# A nanobody against a Bradyrhizobium MarR-family regulator

The surface covered by this nanobody is largely helical and mixes hydrophobic side chains with polar and charged ones. It belongs to a MarR-family DNA-binding transcriptional regulator from Bradyrhizobium.

Target sequence: MTEKEYPERTVRDFIWNIVEIHSQLEEIHKSWAQLLGISESQWLILMAIDELDEGRGVSGTAVANKLRIHPAFVTNQTKKLEKLGLLVRVTSPDDARFLEISLTQKALTDIANLSIKRQALNSTIFAELDEETLRYLNRRLSSIAKNSRLASQKLALGVL

Starting nanobody: QVQLVEYGGGSVQAGGYLRLSCVASGSIFGIKLRGWYRQAPGKERELVASINNYGVTAYADSVKGRFTISRDNAKNTVYLQMNSLKPEDTAVYYCAALIRVFSGYDYWGQGTQVTVSS

This is the structural model for those sequences.
Amino acid sequence: MTEKEYPERTVRDFIWNIVEIHSQLEEIHKSWAQLLGISESQWLILMAIDELDEGRGVSGTAVANKLRIHPAFVTNQTKKLEKLGLLVRVTSPDDARFLEISLTQKALTDIANLSIKRQALNSTIFAELDEETLRYLNRRLSSIAKNSRLASQKLALGVL
Amino acid sequence: QVQLVEYGGGSVQAGGYLRLSCVASGSIFGIKLRGWYRQAPGKERELVASINNYGVTAYADSVKGRFTISRDNAKNTVYLQMNSLKPEDTAVYYCAALIRVFSGYDYWGQGTQVTVSS
């Protein structure tokens, strides 16, 4: 059996690059959240709703899975965001036990008001990359994320 | 892919009116918000008006009561009716179509000049 072998330095550099990027993205999200008068966690919840909602709203469970956080926390924060007028929670027409969550026009407009500044920031972050290269990186990072989930499952089961 | 083209810019006297249109070509599936931005000389581009898929509108405070955004889905066109124009409305006006408001994955027109003289 042959397994691909990588130089240890290359793998270590990748891991530390991900750690640094993650840390800087957290600071950025906190800054955007502060401009809207909400917490970073609330900003991420709005972002997940925006990503997942294709016209019918989304469940709190789907948001919790996307962000890898506890559903009870999502319930607590979406109630607060509803009071701020940034989302609505309505009973699902398909199953009255579930709520469908969607962004309000206020949330869409407030976030869209930041788009020019966020676009300028993205231009800074990705300044040395063209669109083709960024798309390529996204495909590879998606593969790594999938394989990382598989590796984590194998570890949990004692299989490597 | 979506392409957006603005029409209707020009020069008018203060107190006048203009109607801008933004014609979209290509697939508009997945667009959540369509809007008009403007950029005055030396200033950052700002959102002026927006309309979502349900026809709900929003406006910047500086244009409320004077500007009206509307859409014609049959023509894939969004309009900006600009009444009671002021010299401070002078800017390049851009239409935009947003798939996800957080991602910055936006489509933009090339812009149309609006000039309001006193």

However plausible, the structures and binding effects described here are computed, not measured. Residues are numbered sequentially along each chain, without an antibody scheme. Each design makes swaps in the incumbent, the best binder so far.

## 1. F102Y

The binder's F102, in CDR3, nestles among target W43, L46, M47, D50 and I111, while its backbone hydrogen-bonds to D50 and R118. Predicted affinity following F102Y turns out lower. No reliable pose emerges, perhaps because this mostly hydrophobic pocket accommodates a hydroxyl poorly.

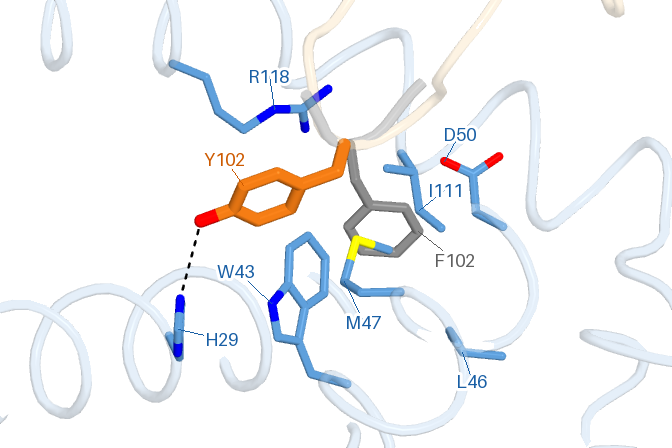
F102Y near target W43, M47 and I111, with the old side chain gray, the new orange and target residues blue. Here and below, any dashes link polar atoms that lie close in one sampled model; the discussion ignores those that don't recur across predictions.

## 2. Y54L and F102L

Binder Y54, in CDR2, hydrogen-bonds to the backbone of target G55, and F102 occupies the pocket. Modelling places the double swap below the incumbent. Its pose is uncertain. Leucine offers neither tyrosine's hydroxyl nor phenylalanine's broad ring, and either loss could be responsible.

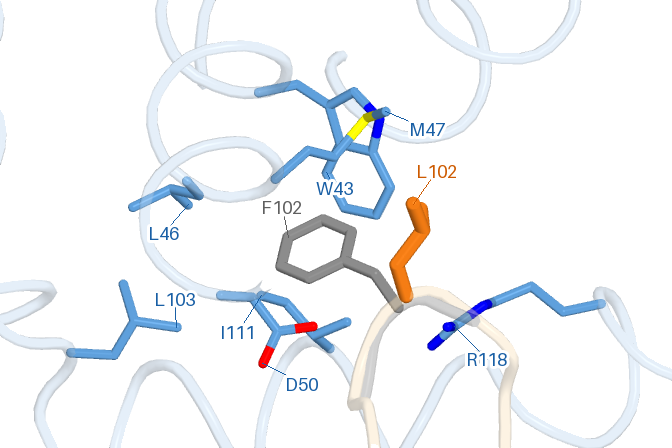
F102L among target W43, L46, M47 and I111.

## 3. A58S

Binder A58, in CDR2, rests against target T109. With A58S, the model suggests, the nanobody may well bind more avidly. Serine keeps that contact and also reaches target Q105, so a small polar group seems to suit this polar patch. The design becomes the incumbent.

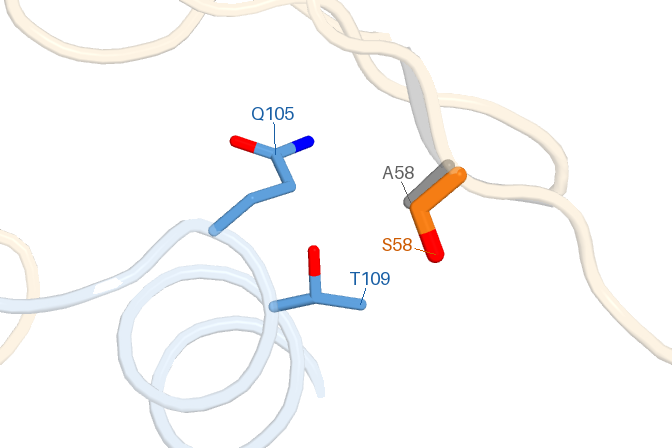
A58S beside target Q105 and T109.

## 4. F102E and Y105H

In CDR3, F102 fills the pocket and Y105 lies against target Q119. With both swaps, the predicted association seems to deteriorate sharply. No dependable pose remains. Burying a carboxylate near target D50 is probably costly, although the histidine may contribute.

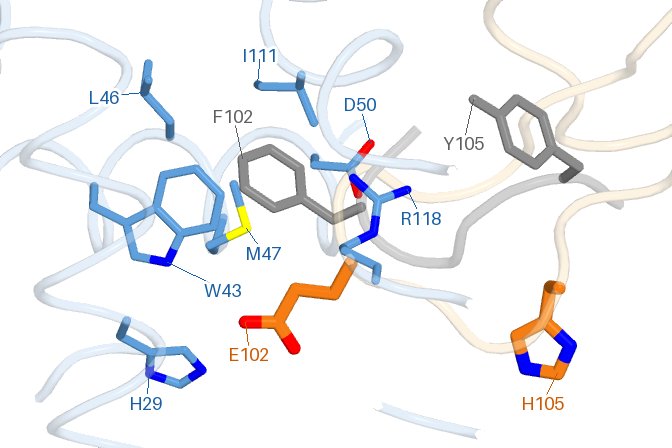
The F102E and Y105H design, with target W43, M47, D50 and R118.

## 5. N52H

Binder N52, in CDR2, leans on target Q105 and hydrogen-bonds to it. Computed affinity following N52H comes out lower. The binder cannot be placed with confidence; the bulkier ring may fail to reproduce the pairing between two amides.

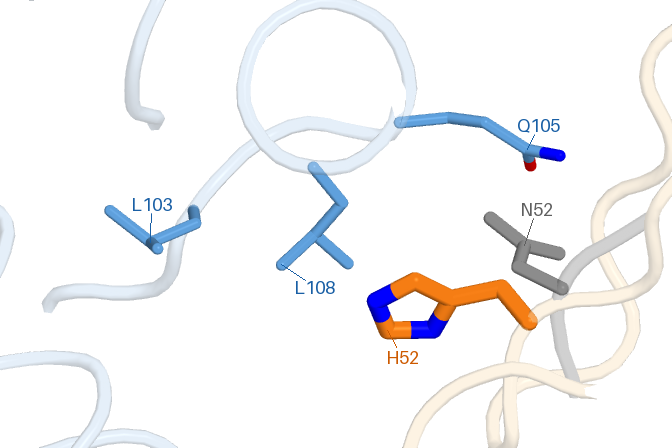
N52H near target L103, Q105 and L108.

## 6. L33V

Binder L33, in CDR1, presses against target L108. Predictions put L33V far below the incumbent. The pose becomes unreliable. Valine is hydrophobic too, but it is shorter and branches closer to the backbone, so reach and shape probably matter here.

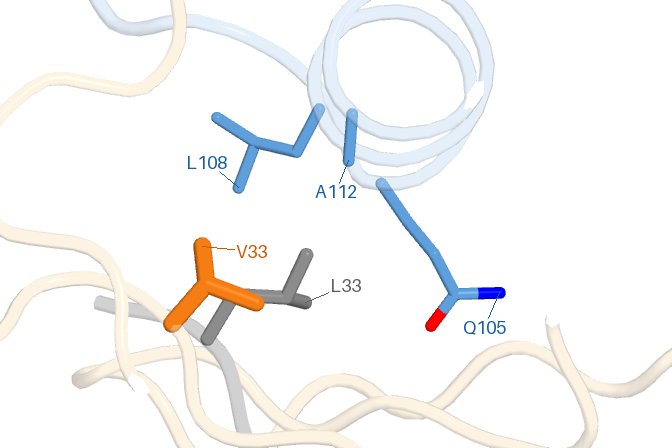
L33V near target Q105, L108 and A112.

## 7. V101A and G104Q

In CDR3, V101 contacts target L108 and I111 and makes backbone hydrogen bonds to D50 and R118; G104 grazes target S115, R118 and Q119. With these swaps, the modelled nanobody may well bind less avidly. No clear pose results. Alanine offers less hydrophobic surface and glutamine may crowd the loop, but their effects cannot be separated.

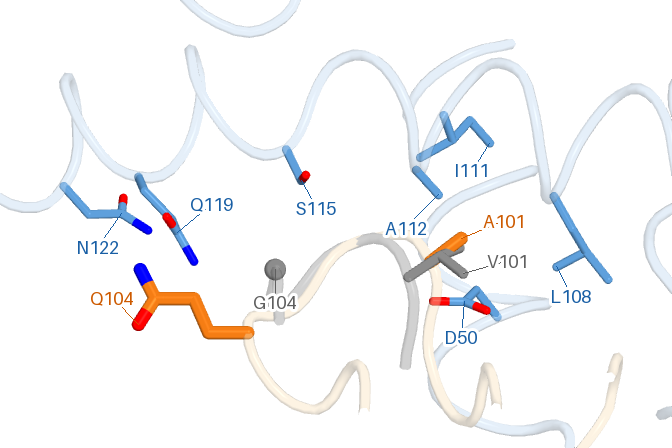
V101A and G104Q, with target L108, I111, S115 and Q119.

## 8. L33P and T57R

Binder L33 meets target L108, while T57, in CDR2, only brushes target Q105. With this pair, the computed association seems to weaken greatly. The placement is again uncertain. Proline, like valine, lacks leucine's reach and may also distort CDR1; arginine's share is unknown.

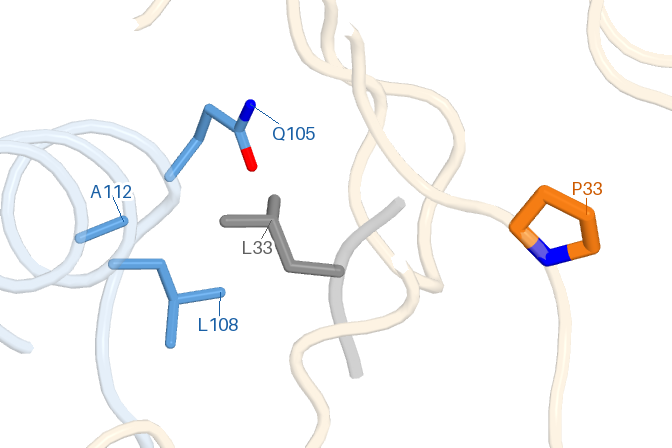
L33P laid onto the earlier design's pose, near target Q105, L108 and A112.

## 9. V56G and R100H

Binder V56, in CDR2, touches target Q105 and hydrogen-bonds to it through the backbone. R100, in CDR3, forms a salt bridge with target E51. Predicted affinity following the swaps is about unchanged, and the incumbent stays. Glycine scarcely reaches Q105, but histidine contacts D50 and E51 and hydrogen-bonds to the D50 backbone, possibly offsetting the lost bridge.

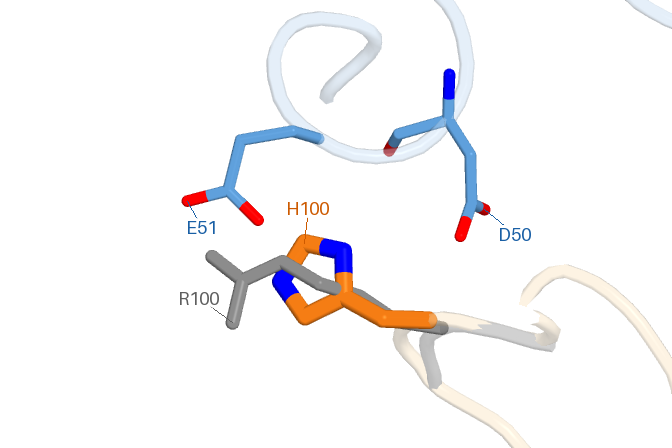
R100H beside target D50 and E51.

## 10. V56D and G104P

Binder V56 sits against target Q105, and G104 skims target S115, R118 and Q119. Modelling places this pair above the incumbent, which it replaces. Aspartate still touches Q105, without the backbone bond, and proline just reaches Q119. Elsewhere, binder K32 now meets target L108, and binder S58 hydrogen-bonds to Q105. Proline may stiffen CDR3 and aspartate may suit the polar surroundings, though neither is tested alone.

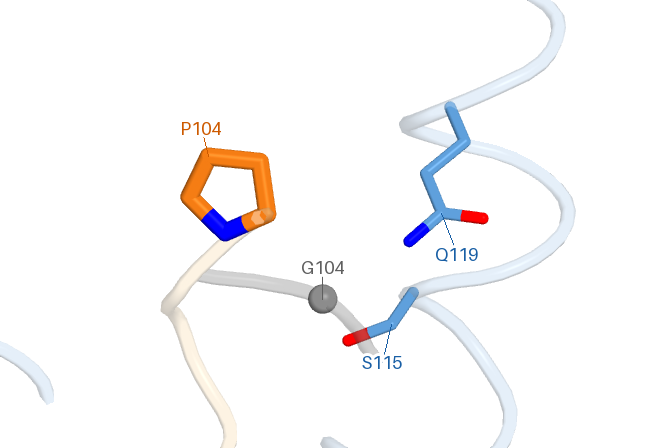
G104P near target S115 and Q119.

## 11. D56S and V101A

Binder D56 rests on target Q105; V101 contacts target L108 and I111 and bonds to D50 through its backbone. With both swaps, the binder is expected to bind less avidly. Serine makes a backbone hydrogen bond to Q105, and alanine keeps valine's partners and adds a backbone bond to R118. However, binder K32 stops packing against target D53 and L108, and binder S58 loses its bond to Q105. Both designs carrying V101A fall short, hinting that valine's bulk helps.

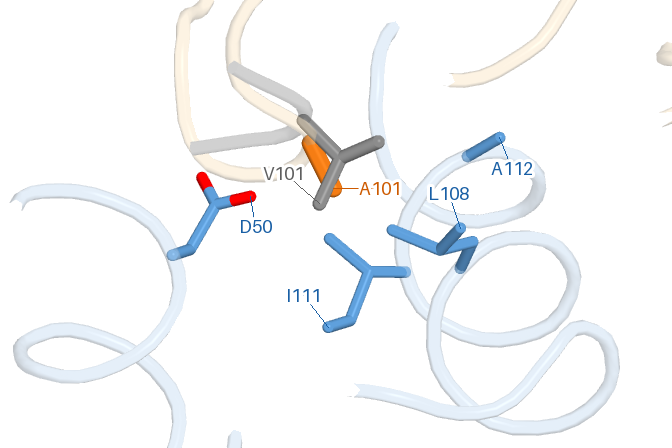
V101A near target D50, L108, I111 and A112.

## 12. I51D and R100H

Binder I51, in CDR2, hardly touches target Q105, while R100 lies against target D50 and forms its salt bridge with E51. With these swaps, the predicted association seems to deteriorate markedly. Aspartate remains peripheral, histidine repeats its contacts from design 9, and K32 and S58 suffer the same losses as in design 11. Since R100H appeared in a level design, suspicion falls on I51D, which may put a charge into the nanobody's own core.

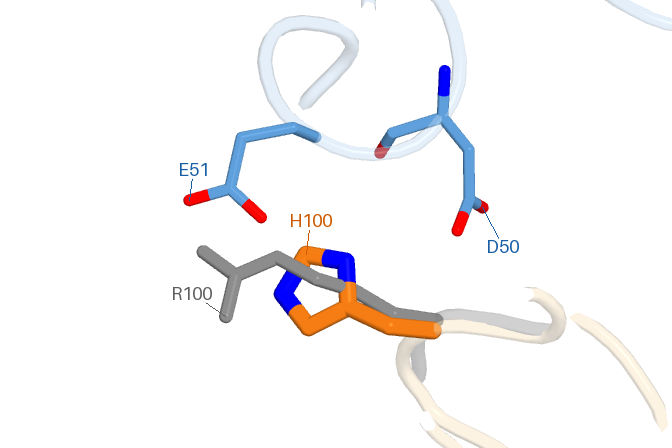
R100H alongside target D50 and E51.

## 13. L98I and F102Y

In CDR3, L98 makes glancing contact with target A112, and F102 fills the pocket. Computed affinity following the swaps turns out much lower. No trustworthy pose is found. Tyrosine was unfavorable alone in design 1, and isoleucine's different branching may compound the problem.

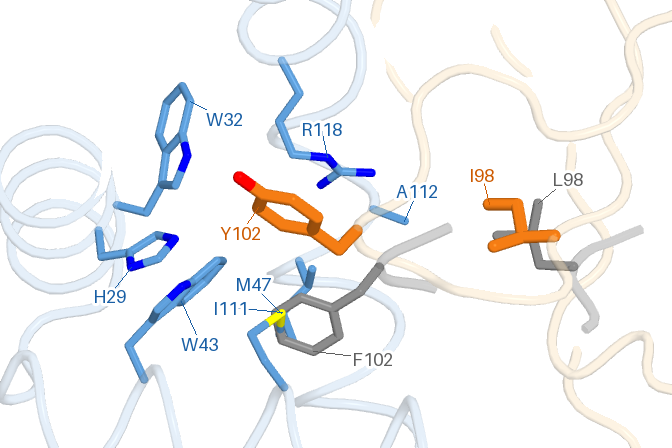
F102Y and L98I, with target W43, M47, I111 and A112.

## 14. L98F and S103F

Binder L98 only just reaches target A112, and S103, also in CDR3, has no lasting target contact. Predictions put this pair above the incumbent, and it is carried forward. F98 settles against A112 and F103 against target M47, although binder K32 loses contact with target L108. The rings plausibly cover hydrophobic surface that was left open, but neither can be credited alone.

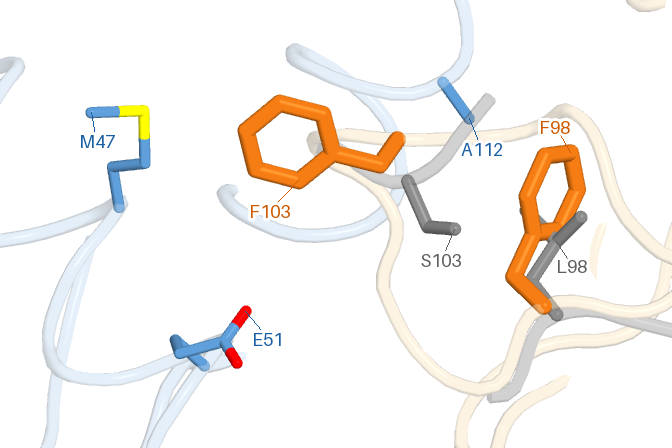
S103F and L98F near target M47, E51 and A112.

## 15. Y105D

Binder Y105 now only brushes target N122. With Y105D, the modelled nanobody may well bind less avidly. Aspartate finds no stable partner. Binder K32 and R100 stop packing against target D53 and E51, respectively, and binder S58 loses a hydrogen bond to target T109. Local contacts do not explain these distant losses; tyrosine may help shape CDR3.

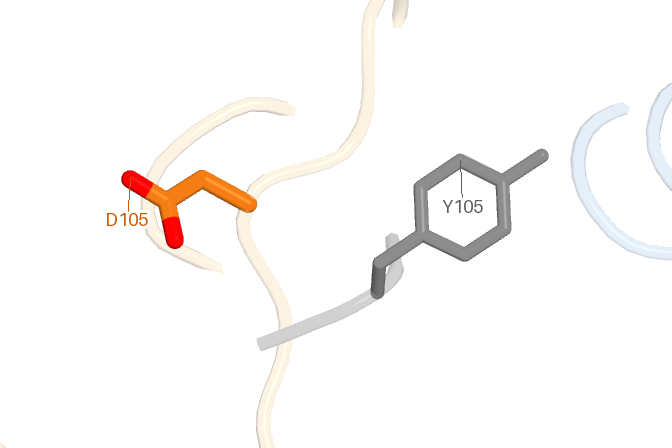
Y105D, with the old binder laid onto the new pose and no target residue close enough to draw.

## What this target wants from a binder

Design 14 is the best overall, carrying V56D, A58S, L98F, S103F and G104P. It has a confidently modelled interface and is predicted to bind far better than the starting nanobody.

Final nanobody: QVQLVEYGGGSVQAGGYLRLSCVASGSIFGIKLRGWYRQAPGKERELVASINNYGDTSYADSVKGRFTISRDNAKNTVYLQMNSLKPEDTAVYYCAAFIRVFFPYDYWGQGTQVTVSS

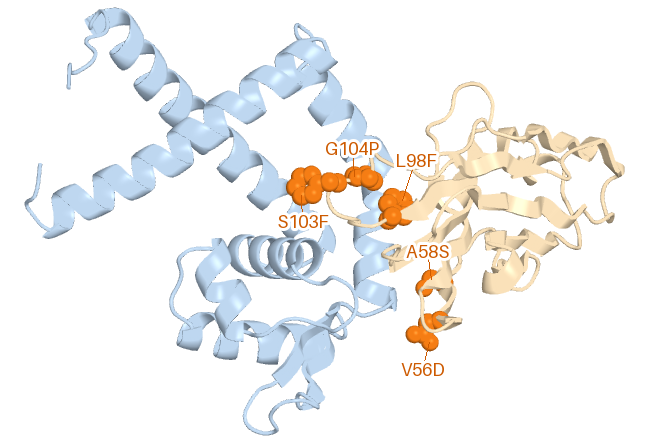
The final complex, with the target pale blue, the binder pale orange and side chains that differ from the start as orange spheres.

The predictions favor a closely fitted hydrophobic center: binder F102 in the pocket of target W43, L46, M47 and I111, with binder L33 and V101 against target L108. Phenylalanines at binder positions 98 and 103, favored as a pair, extend this cover to target A112 and M47.

Around target Q105 and T109, they favor compact polar side chains, namely binder N52 and S58, with D56 accepted alongside P104 in CDR3. Binder K32 and R100 complement target D50 and E51, although histidine may serve at 100. Framework contacts, including binder R45 and W108 against target I116, remain untested.

The predictions argue against replacing binder F102, shortening L33, enlarging N52 or putting aspartate at binder position 105. With less certainty, they also disfavor trimming V101 or introducing a charge at binder position 51.